# Substitutions in a minibinder against a cubilin CUB domain

A phenylalanine on a surface loop was the most distinctive residue of this site on a CUB domain of human cubilin. Around it lay a proline, two aspartates and several polar side chains, and facing it was a helical minibinder of 87 residues. All structures and binding effects described here were predicted by computation, and none was measured.

Target sequence: CGGVFNFSSGIITSPAYSYADYPNDMHCLYTITVSDDKVIELKFSDFDVVPSTSCSHDYLAIYDGANTSDPLLGKFCGSKRPPNVKSSNNSMLLVFKTDSFQTAKGWKMSFRQT

Starting binder: NLPKRRFYRALKKALGIDKKEFLKDNKKFLLKIKGMSIPVLQEDIRKIQEIYRNYLRNGGEFDEEIDRKARKYVSFLQKEIEYLKNQ

The predicted pose of the binder on its target:
Amino acid sequence: CGGVFNFSSGIITSPAYSYADYPNDMHCLYTITVSDDKVIELKFSDFDVVPSTSCSHDYLAIYDGANTSDPLLGKFCGSKRPPNVKSSNNSMLLVFKTDSFQTAKGWKMSFRQT
Amino acid sequence: NLPKRRFYRALKKALGIDKKEFLKDNKKFLLKIKGMSIPVLQEDIRKIQEIYRNYLRNGGEFDEEIDRKARKYVSFLQKEIEYLKNQ
Repeated sequence: CGGVFNFSSGIITSPAYSYADYPNDMHCLYTITVSDDKVIELKFSDFDVVPSTSCSHDYLAIYDGANTSDPLLGKFCGSKRPPNVKSSNNSMLLVFKTDSFQTAKGWKMSFRQT
Repeated sequence: NLPKRRFYRALKKALGIDKKEFLKDNKKFLLKIKGMSIPVLQEDIRKIQEIYRNYLRNGGEFDEEIDRKARKYVSFLQKEIEYLKNQ
């Protein structure tokens, strides 16, 4: 799972999205890189990730840069669609983590350089 | 609250756990699972997972205590399975 996305725009989904729940015990990393002078905007069309206190179990975390040491833009779980997320530079890291307790539909998002 | 009442009813029907036991005192459950086989323990995990999924899908609001206790009960069953596998 995961991937490297070196495009001006695209669509990313959680594993098995639309035809099954996402699997347990996933740790998926998604790297997005756009043109040097552009930034990245994410828009979610669907989001359903098992809720937990502080999203401490299943979550989608989004970092402003290519590393988990870069600033956290947001950490999301539950069934409410996240707001649009925008980077400060030309790269973004998404981390999708799931535990062994429960699964849900997952998520679908688009990204574009702007 | 109808989604919560359905959740506790389902727990009692499927696993014999009443609301007070679930929320406050798990000693009865811990003693009960000691006599169960691995397949029965695994089925109880599936029952808890399904009951909680149905709660969330059928209008149940996220409740930290219900979430923590559901995860704790699954953890008890998983630990007993691991104990039996290592005998």

In the starting model, binder helices 4 and 5 surrounded that phenylalanine, F101, with Y52, A70, R71 and V74, while binder Q49 hydrogen-bonded to its backbone. Each trial was built on the current lead, initially this starting design.

## Trial 1: R6K/Y55F/F62Y

Binder F62, in the loop between helices 4 and 5, rested against target P51, S52 and T53. R6 in helix 1 and Y55 in helix 4 had no lasting contact with the target. Together, the three conservative substitutions were expected to leave affinity about the same. The variant could not be placed reliably on the target, so its contacts were unknown, and it was set aside.

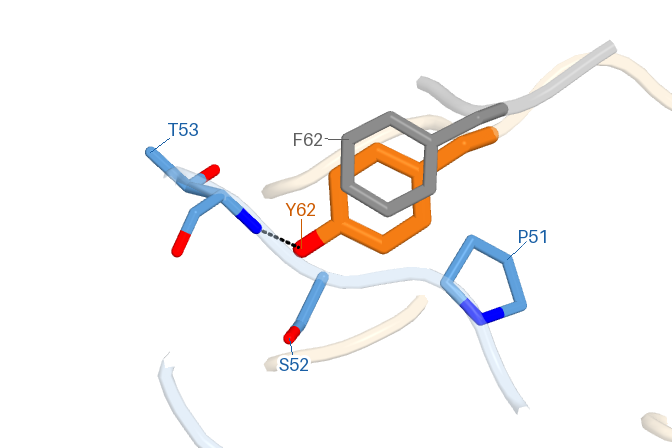
F62Y beside target P51, S52 and T53, with the old side chain in gray, the new one in orange and target residues in blue. Only one of the repeated predictions is pictured each time, with dashes for its possible hydrogen bonds; some don't hold up in repeat predictions, and the text doesn't count them.

## Trial 2: Q78S

Q78, on binder helix 5, only grazed target S100. Shortening it to serine made no appreciable difference to predicted affinity, and the current lead stayed. S78 found no regular partner. Elsewhere, binder R57 gained a salt bridge to target D48, and binder R53 lost a hydrogen bond to target T103. The glutamine had probably contributed little.

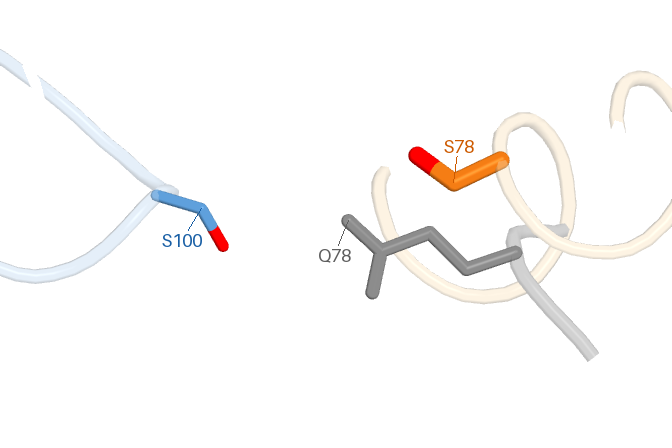
Q78S shown with target S100.

## Trial 3: F62Y

On its own, F62Y added a hydroxyl to the binder ring that lay against target P51, S52 and T53. Affinity was expected to hold roughly steady, and the substitution was not kept. The binding geometry was too uncertain to show whether the hydroxyl found a partner.

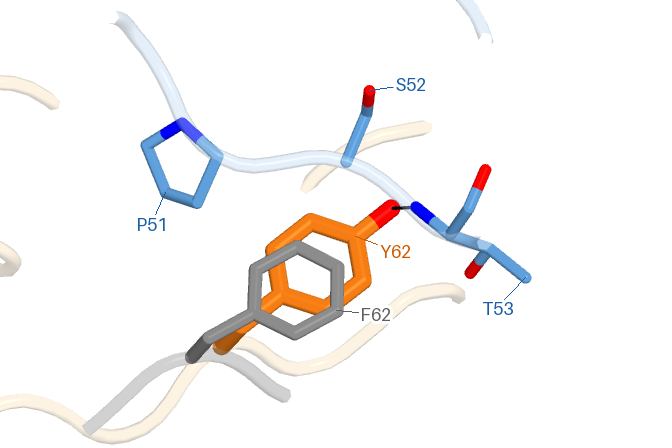
F62Y next to target P51, S52 and T53.

## Trial 4: F62H/R71Y/Q78N

R71, on binder helix 5, lay against target H57 and F101 and formed a salt bridge with D99. It was replaced along with binder F62, which covered target P51 to T53, and binder Q78, at the edge of target S100. The combination was expected to reduce affinity, and no dependable pose emerged. Tyrosine cannot supply arginine's positive charge, which was a plausible cause, although three simultaneous changes left the blame unassigned.

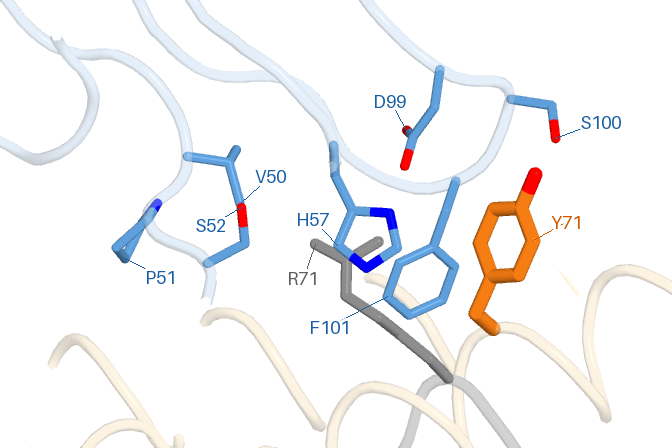
R71Y among target residues including H57, D99 and F101.

## Trial 5: F62I

Here a branched aliphatic side chain replaced the binder ring that touched target P51, S52 and T53. Predicted affinity scarcely moved, so phenylalanine was retained. The new contacts could not be assigned, but the result suggested that the starting design did not depend on an aromatic ring there.

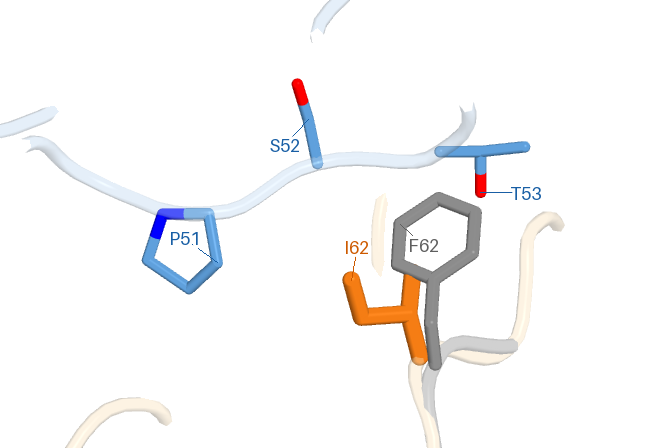
F62I with target P51, S52 and T53, the old binder superimposed on the new pose.

## Trial 6: R53L

From binder helix 4, R53 formed a salt bridge with target D21 and hydrogen bonds to the side chain and backbone of T103. A leucine in its place was expected to reduce affinity. The model gave no trustworthy placement, but leucine can neither pair with a carboxylate nor donate a side-chain hydrogen bond, so the loss of those polar links was the likely cost.

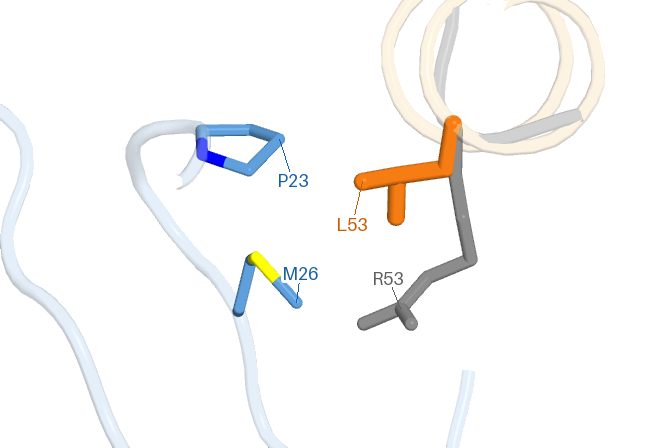
R53L with target P23 and M26, the old binder overlaid on the new pose.

## Trial 7: N58R/F62Y/R71V

This trial changed binder loop residues N58, which had no consistent target contact, and F62, which lay on target P51 to T53. It also replaced binder R71, the partner of target H57, D99 and F101. Reduced affinity was the prediction, with the binder's position unresolved. If losing R71 was responsible, a new arginine at position 58 did not make up for it.

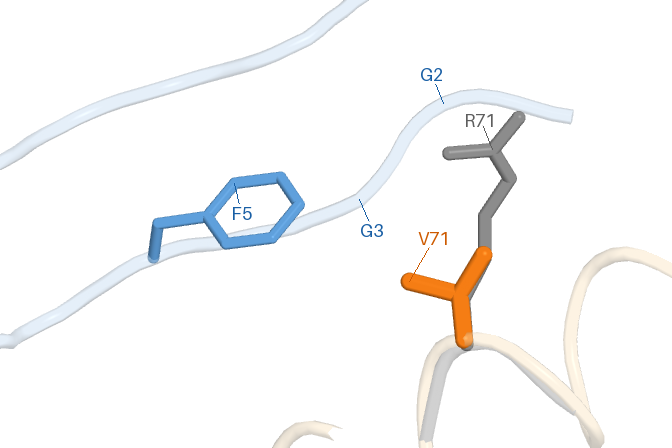
R71V with target G2, G3 and F5, the old binder aligned to the new pose.

## Trial 8: K24S/F62Y/R71A

K24, on binder helix 2, made no persistent target contact. Its substitution accompanied F62Y, facing target P51 to T53, and R71A, which cut back the side chain reaching target H57, D99 and F101. This set was also expected to reduce affinity, and its pose was uncertain. Since F62Y alone had been neutral in this background, suspicion fell mainly on R71A.

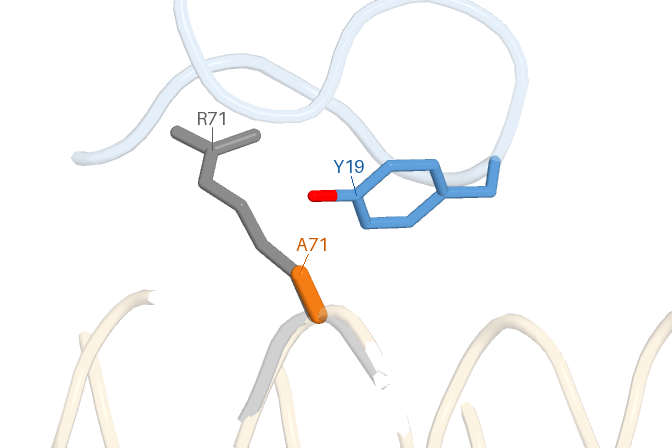
R71A with target Y19, the old binder superimposed on the new pose.

## Trial 9: R71N

Binder R71 was now changed alone, putting a short, neutral amide where the arginine had met target H57, D99 and F101. That was enough to reduce the expected affinity. No reliable contacts could be read, but this trial isolated the position. All four variants lacking R71 had fared worse, which suggested a need for both length, to lie along the target's rings, and positive charge, to meet its aspartate.

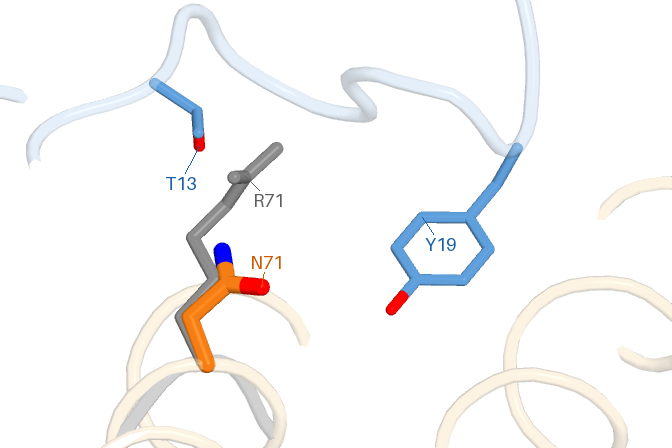
R71N with target T13 and Y19, the old binder overlaid on the new pose.

## Trial 10: P39E/R53K/V74Y

On binder helix 4, P39 had no stable target contact, while R53 engaged target D21 and T103. V74, on helix 5, touched target F101. The three substitutions together were expected to enhance affinity greatly, and this variant became the current lead.

Binder Y74 kept the contact with target F101, and it also packed against S100 and hydrogen-bonded to that serine's side chain and backbone. Binder K53 preserved the salt bridge to target D21 and the bond to the T103 side chain, lost the backbone bond, and leaned on Q102. Binder Q49 now packed against target F101 too, while binder E39 stayed out of steady contact.

Tyrosine's longer reach and hydroxyl offered an attractive explanation, and lysine retained the charge that leucine had removed. None of the three was tested alone, however, so the credit belonged to the set.

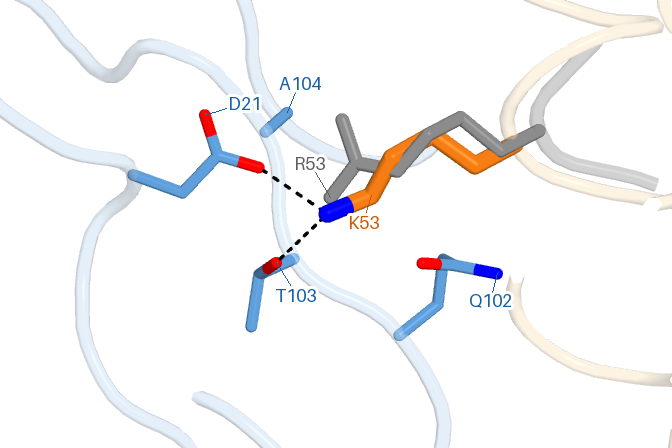
R53K with target D21, Q102, T103 and A104.

## Trial 11: I48L

I48, on binder helix 4, made only glancing contact with target F101. Its isomer leucine was expected to enhance affinity slightly and was carried forward. L48 had no sustained contact with the target, so the interface did not explain the gain. Leucine's greater preference for helices may have helped.

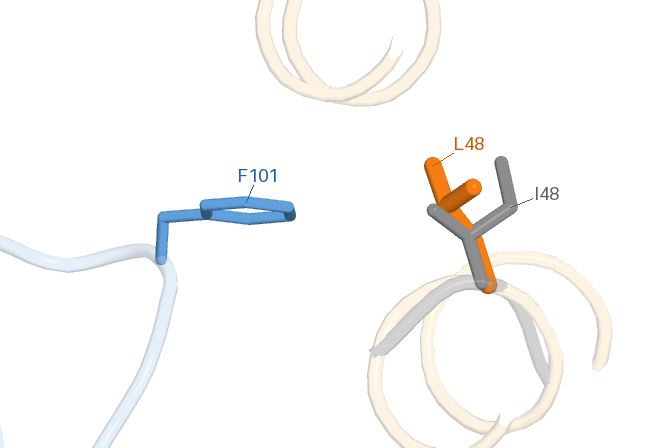
I48L shown with target F101.

## Trial 12: Y52I/R57N/A70F

Binder Y52 and A70 flanked target F101 from helices 4 and 5, and binder R57 formed a salt bridge with target D21. Replacing all three was expected to reduce affinity sharply, and the current lead stood. No convincing pose was found. Removing one ring and adding another may have distorted the pocket for target F101, and asparagine gave up a charge, but these effects could not be separated.

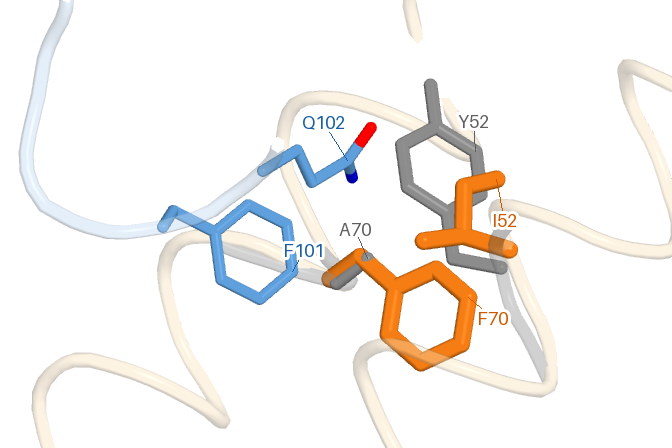
Y52I/A70F with target F101 and Q102.

## Trial 13: F62Y

In the current lead, binder F62 touched target P51 and S52. In this background, tyrosine was expected to reduce affinity, and it was not adopted. Yet Y62 kept both contacts and added hydrogen bonds to the backbone and side chain of target T53. The contacts therefore did not account for the result, a reminder that extra hydrogen bonds need not improve a design.

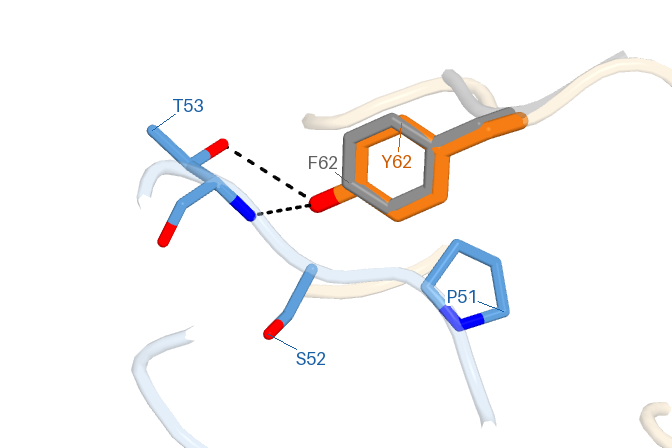
F62Y alongside target P51, S52 and T53.

## Trial 14: A70I

A70, on binder helix 5, offered only a methyl group to target F101. A slight enhancement of affinity was predicted for isoleucine, and the substitution was kept. I70 packed against the same ring, probably filling the space beside it a little more fully.

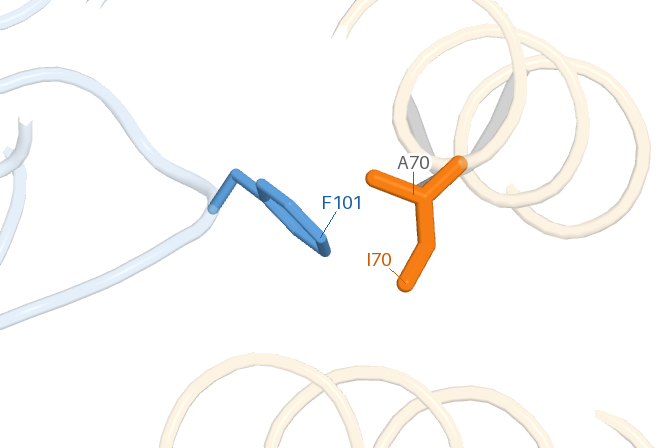
A70I beside target F101.

## The resulting design and what the site favored

The best design carried P39E/I48L/R53K/A70I/V74Y. It was expected to have much higher affinity than the start, although its interface was modelled with only moderate confidence.

Final binder: NLPKRRFYRALKKALGIDKKEFLKDNKKFLLKIKGMSIEVLQEDIRKLQEIYKNYLRNGGEFDEEIDRKIRKYYSFLQKEIEYLKNQ

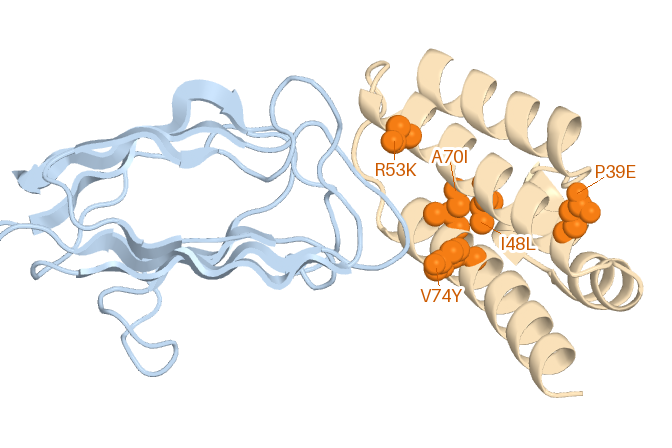
The whole final complex, with the target in pale blue, the binder in pale orange and side chains that differ from the start as orange spheres.

The predictions favored a snug enclosure for target F101, built from binder Q49, Y52, an aliphatic I70, R71 and a Y74 that also hydrogen-bonded to target S100. They favored long, positive side chains at binder positions 71 and 53, paired with target D99 and D21 respectively. Binder L56, F62 and E64 covered target P51 to T53, and nothing tried at position 62 improved on phenylalanine. The changes to avoid, by these predictions, were neutral residues at binder positions 53 or 71, tyrosine at 62 in the improved interface, and the combination Y52I/R57N/A70F.